The target is a bacterial DUF1330 domain-containing protein.

Target sequence: MASGYWVMTFRSVSDQTGVDRYAAVAGPVIRAHGGRVLAAGLPSFSYEAGTMQRVAIVEFSNLEAADAAYRSPEYQAAVQYLVGAAERDVRIVEGT

Starting minibinder sequence: SSEEEVLELIEDLIELIEEEIEDLVKKGEPDSERAKNLRALLRFYEKNLESLIEYFKDYPDIETFREAIKEAKKEREAEAAQ

Predicted starting complex, target first:
Amino acid sequence: MASGYWVMTFRSVSDQTGVDRYAAVAGPVIRAHGGRVLAAGLPSFSYEAGTMQRVAIVEFSNLEAADAAYRSPEYQAAVQYLVGAAERDVRIVEGT
Amino acid sequence: SSEEEVLELIEDLIELIEEEIEDLVKKGEPDSERAKNLRALLRFYEKNLESLIEYFKDYPDIETFREAIKEAKKEREAEAAQ
């Protein structure tokens, strides 16, 4: 069964405190759903439509697990801290 | 960070979540999707306390989380004073 991946990029940040609250709350939730952070941080390089805002890539055991983690009520509680604080592009994709 | 410092941080986070739920109740929104999600988050933290302690003990830049919680509590106090 192929892994599932979150590919999360921030497009803009208007309130860093909201992002920090999200990060504090979301990390343990992601881990509890079996998420393994493969990469996270500020880009070293950014091209085309990319920004220099934070990026994270998280691996899950399969696509269904990745989607379930995102839709879980505890994760969505954390996402709400980003409302009005940041804009993200979140894509969930199956590995090869 | 010491286990005692991590436990205090987690307790502060739990208190913040409880206060956010109480705010929704006071607004007449006790069963909103936000309130339901916060209760799920609260239950997660309460059920997984040992795992949370282990997670945060080795967390880089734990002071950023501490400051975020402090700021959130200040924001709530300011909002309550209105």

All structures and binding outcomes here are computed predictions, and none was measured in an experiment.

The first trial makes N37Y in the binder's second helix, where the asparagine rests against target P73 and A77. Predicted binding is essentially unchanged, so the starting design remains the incumbent, the best so far. The tyrosine keeps both contacts and reaches target Q76, but the extra surface seems to bring no net benefit.

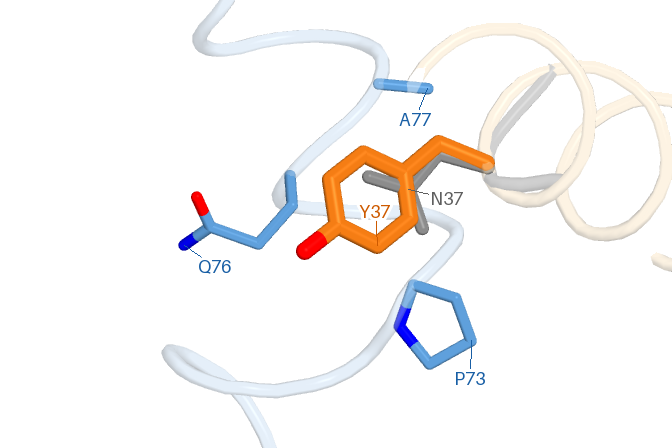
N37Y beside target P73, Q76 and A77, with the old side chain gray, the new one orange and target residues blue. Only one of the repeated predictions is pictured each time, with dashes for its possible hydrogen bonds; the text counts only contacts that most of the models share.

N37P replaces the same asparagine, next to target P73 and A77, with proline. Computed binding stays about level. Proline holds on to target A77 alone, which suggests that the contact with P73 matters little here.

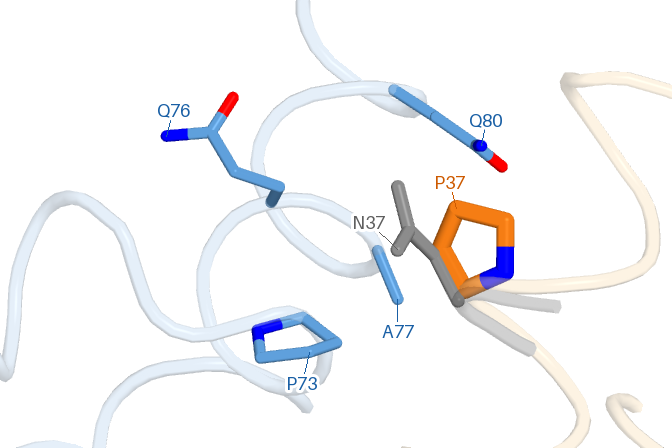
N37P with target P73, Q76, A77 and Q80.

One turn along helix 2, L41S changes a leucine that sits among target V25, E74 and A77. Predicted affinity falls sharply. Serine touches only target E74, and is probably too small and polar to cover the hydrophobic surface of the other two.

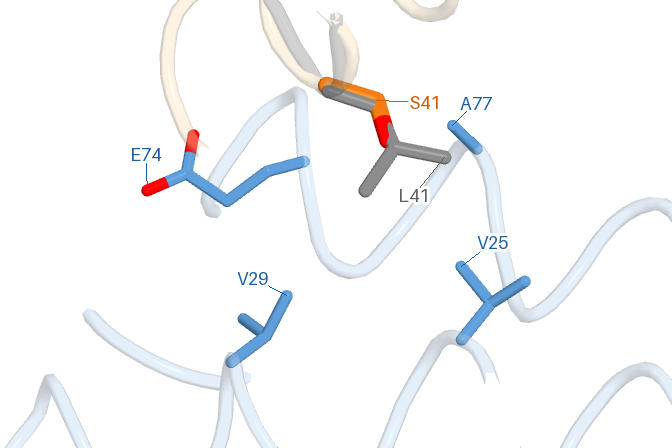
L41S with target V25, V29, E74 and A77.

In helix 3, F65W enlarges a ring lying over target A23 and A24. Predicted binding is weaker. The tryptophan hydrogen-bonds to the backbone of target A24 and trades A23 for P28, while the binder loses its packing against target P73 and the salt bridge from its E20 to target R21. Making room for the indole may disturb the fit elsewhere.

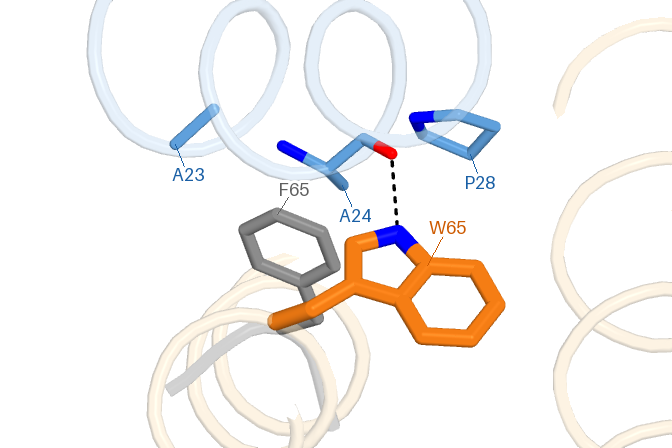
F65W near target A23, A24 and P28, with the old binder laid onto the new pose.

L41M puts a flexible, unbranched chain where the leucine meets target V25, E74 and A77. Computed binding goes down. Methionine retains those neighbors and adds target A78, so lost contacts are not the explanation. Leucine may simply fit better, with less freedom of motion to give up.

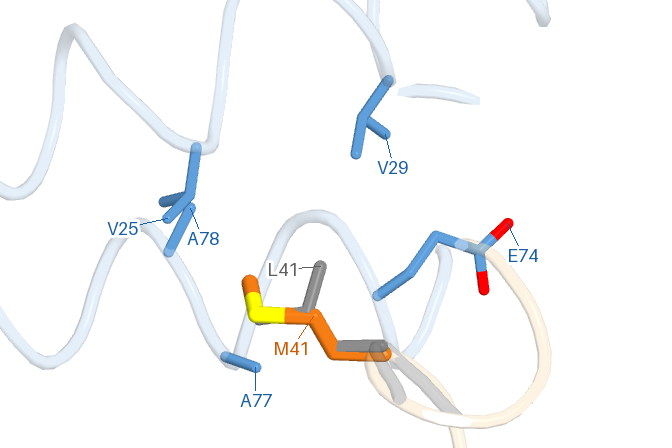
L41M among target V25, V29, E74, A77 and A78.

F56Y adds a hydroxyl to a helix 2 phenylalanine that leans on target P28. Predicted binding is improved, and this variant becomes the incumbent. The ring stays on the proline and now also hydrogen-bonds to the backbone of target A24. Gaining a polar anchor without sacrificing the packing is the likely advantage.

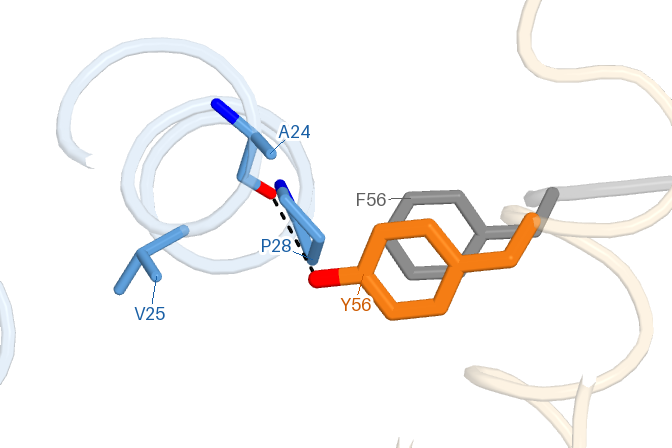
F56Y with target A24, V25 and P28.

The next trial pairs N37Y, beside target P73 and A77, with L52D, at a helix 2 leucine touching target P28. Predicted binding is greatly reduced, and the binder can no longer be placed reliably. Since N37Y alone was neutral in the starting design, suspicion falls on L52D, which would bring a charge into the hydrophobic cluster around target P28.

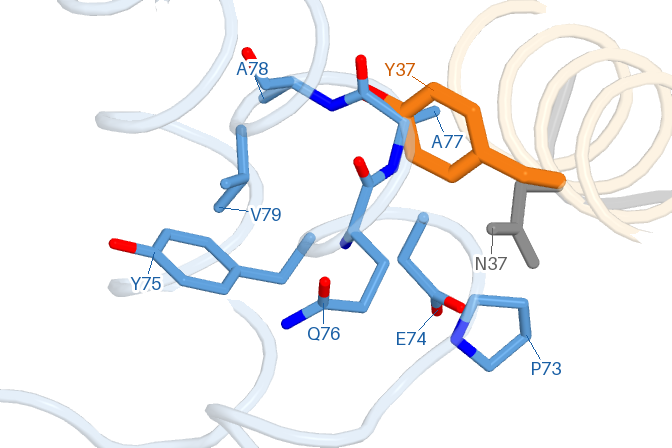
N37Y near target P73 through V79, with the variant laid onto the earlier design's pose.

Y56E substitutes glutamate for the tyrosine that covers target P28 and bonds to the A24 backbone. There is a large fall in predicted affinity. Glutamate only grazes target P28 and R31, and binder Y55 also comes off P28. An aromatic ring here appears to support its neighbor's packing as well as its own.

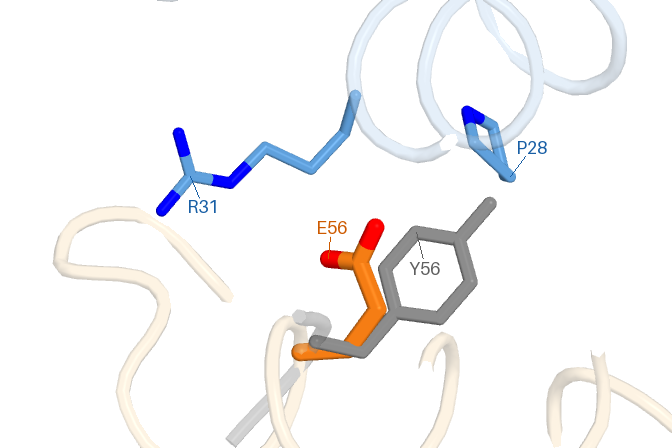
Y56E near target P28 and R31, with the old binder laid onto the new pose.

A72Q lengthens a helix 3 alanine in contact with target R21. Predicted binding is about the same. Glutamine hydrogen-bonds to that arginine, and binder E71 to target T17, but binder E20 loses its salt bridge to R21 and its hydrogen bond to target Y81. The gains and losses may cancel.

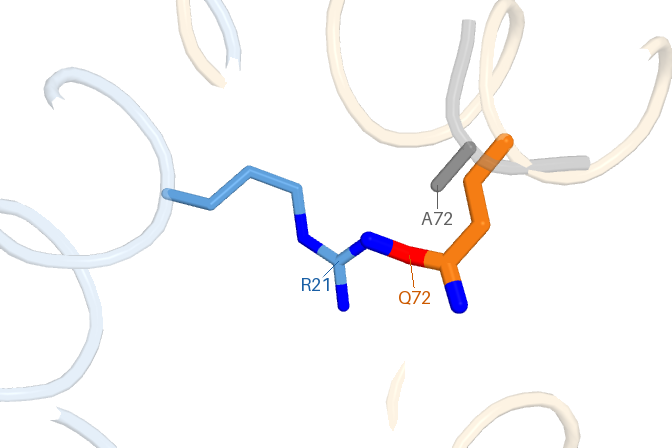
A72Q beside target R21.

Y55T exchanges a helix 2 tyrosine lying across target G27 and P28 for threonine. Computed binding goes down steeply. Threonine finds no lasting contact and the binder shifts, bringing its Y45 onto target P28 and its Y59 onto target R31. A broad ring probably suits the flat surface of a glycine and a proline, which threonine is too short to reach.

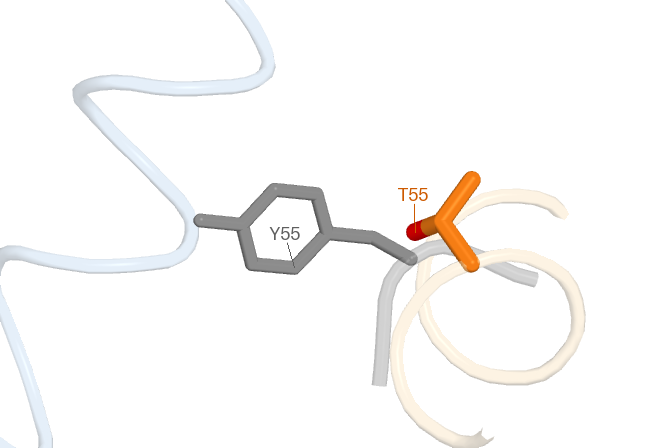
Y55T, with the old binder laid onto the new pose.

L41I moves the branch point of the side chain facing target V25, E74 and A77. Predicted affinity falls. Isoleucine keeps these contacts and adds target V29, so the contacts alone do not account for it. As with methionine, I would infer that the site is sensitive to shape as well as hydrophobicity.

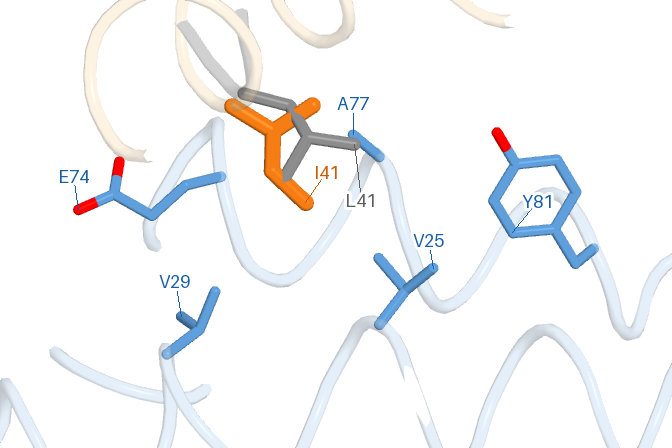
L41I among target V25, V29, E74, A77 and Y81.

L38I makes the same exchange at a helix 2 leucine that just brushes target A77 and Y81. Computed binding hardly moves. Isoleucine still skims target A77, and the position is probably too peripheral for branching to matter.

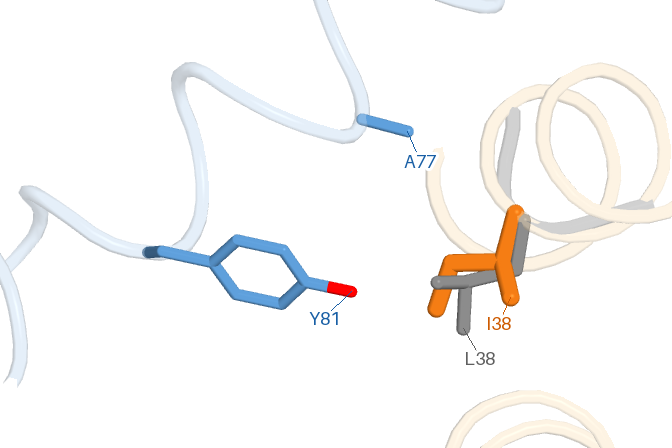
L38I with target A77 and Y81.

R34H alters a helix 2 arginine that lies against target Q80 and hydrogen-bonds to the A77 backbone. Predicted affinity holds roughly steady. Histidine keeps the packing without the hydrogen bond, so that bond looks dispensable.

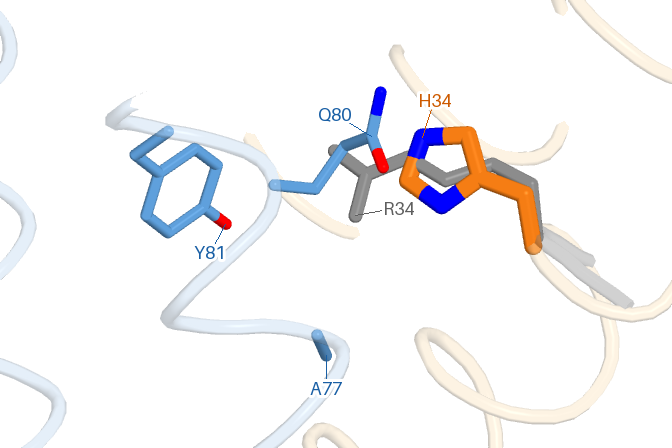
R34H with target A77, Q80 and Y81.

In helix 1, E20M replaces a glutamate that forms a salt bridge with target R21 and both packs against and hydrogen-bonds to target Y81. Predicted binding is reduced. Methionine scarcely reaches Y81, and binder R34 loses its backbone bond to target A77. A carboxylate plausibly suits these partners better, although the A72Q trial shows that its polar contacts can be offset.

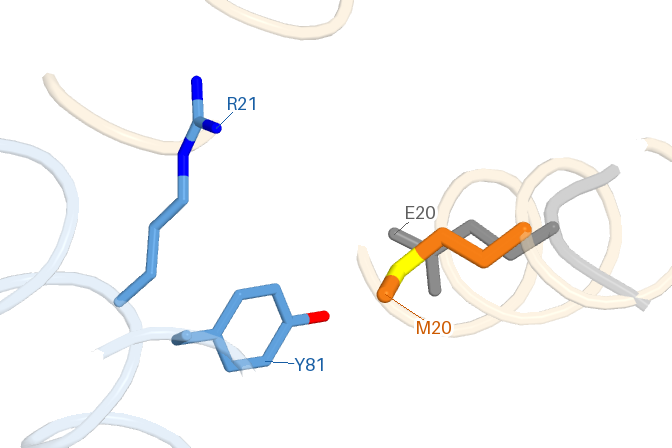
E20M with target R21 and Y81.

E20S changes that same partner of target R21 and Y81, together with Y59F in a binder loop that has no persistent contact with the target. The pair gives weaker predicted binding. Serine still hydrogen-bonds to target Y81 but loses the packing and the salt bridge, while F59 remains unengaged. The missing glutamate would fit the E20M result, but this trial cannot separate the two mutations.

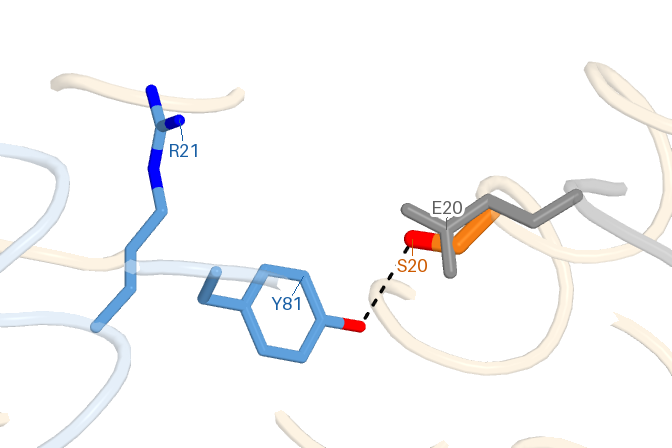
E20S with target R21 and Y81.

L13D puts an acid in place of a helix 1 leucine that touches target V25. Predicted affinity rises, and L13D joins F56Y in the incumbent. The aspartate forms a salt bridge with target R21, and binder L16 and I69 close against that arginine, while binder E20 gives up its bonds to target R21 and Y81. Pairing with the arginine seems worth more here than the hydrophobic contact.

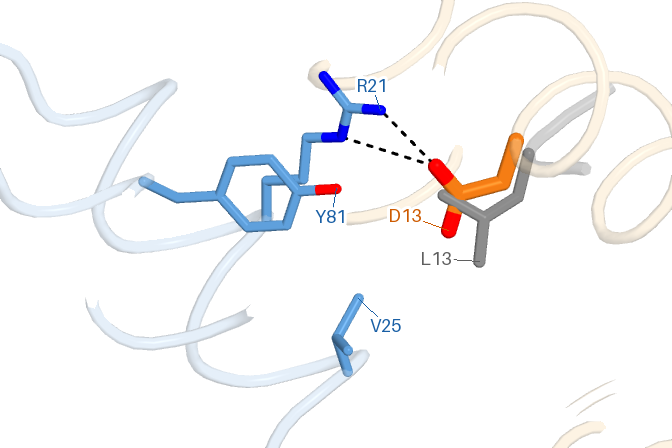
L13D with target R21, V25 and Y81.

N37E and Y56N come together, changing the asparagine by target P73 and A77 and the tyrosine anchored on target A24 and P28. Predicted binding is far weaker, with no trustworthy arrangement of the complex. Loss of the ring is the likelier cause, given Y56E and the earlier tolerance at binder position 37, but the new charge could contribute.

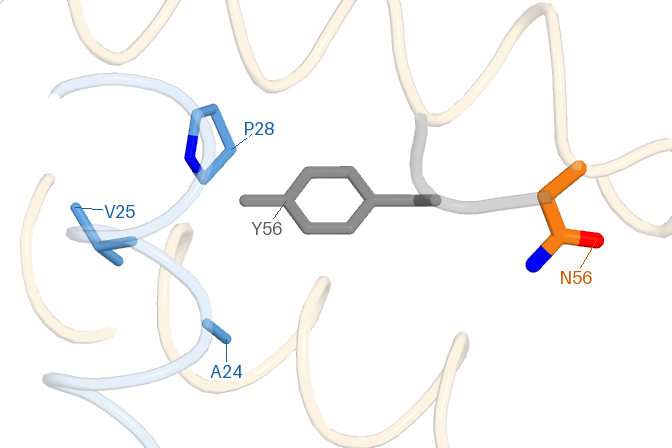
Y56N near target A24, V25 and P28, with the variant laid onto the earlier design's pose.

R34E reverses the charge of the arginine contacting target A77 and Q80, while A72H replaces an alanine now only lightly touching target R21. Computed binding goes up, and both mutations enter the incumbent. Binder E34 keeps the contact with target Q80. H72 settles against target T17 and R21 and hydrogen-bonds to the arginine, and binder E20 regains its bonds to target R21 and Y81. Unlike the glutamine tried earlier, histidine thus shares R21 with E20, which may help, though neither mutation can be credited alone.

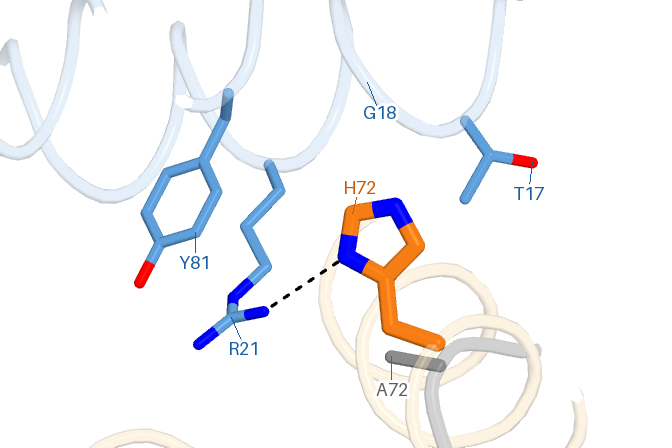
A72H with target T17, G18, R21 and Y81.

Another trial combines N37E with L41W. The asparagine now contacts target P73, Q76 and A77 and hydrogen-bonds to Q80, and the leucine rests on target V25 and A77. Predicted affinity falls a long way, and the model settles on no dependable binding mode. Tryptophan may be too bulky for a site that disfavored even methionine and isoleucine, but N37E has not been tested alone and may share the blame.

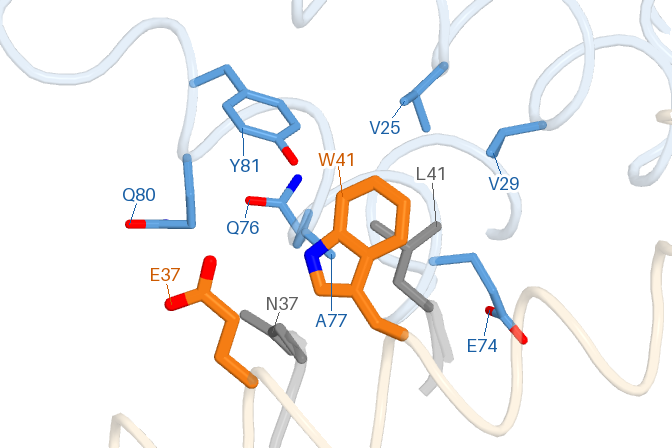
N37E and L41W with target V25, V29, E74, Q76, A77, Q80 and Y81.

The best design overall carries L13D, R34E, F56Y and A72H, and its predicted binding is much stronger than that of the starting design, with a confidently modelled interface.

Final sequence: SSEEEVLELIEDDIELIEEEIEDLVKKGEPDSEEAKNLRALLRFYEKNLESLIEYYKDYPDIETFREAIKEHKKEREAEAAQ

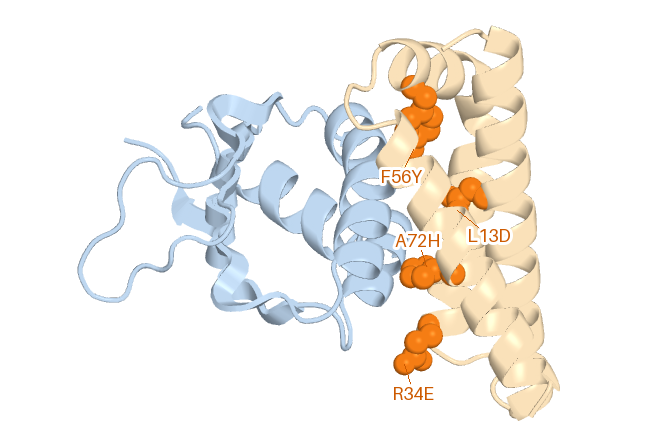
The final complex, with the target pale blue, the binder pale orange and side chains that differ from the start as orange spheres.

Against this target, the predictions favor a closely fitted hydrophobic and aromatic face over the helix bearing target A24, V25, G27 and P28. Binder position 41 prefers leucine to every alternative tried. Positions 55 and 56 do best with tyrosine, the first offering a broad ring and the second adding a bond to the target backbone. Leucine probably matters at binder position 52, and phenylalanine does better than tryptophan at 65. Binder F44 also covers target P28, V29 and A32, though it was never varied.

Beside that face, the predictions favor surrounding target R21 with acids at binder positions 13 and 20, the latter also engaging target Y81. Histidine at binder position 72 is favored in combination with glutamate at 34. Binder positions 34, 37 and 38 tolerate the single mutations tried, and look like the places with most freedom. The changes to avoid are small or charged replacements around target P28, any reshaping of binder L41, extra bulk at F65 and removal of the acid at E20. Extra contacts alone do not ensure stronger predicted binding, so each mutation should be judged by its fit and by what it displaces.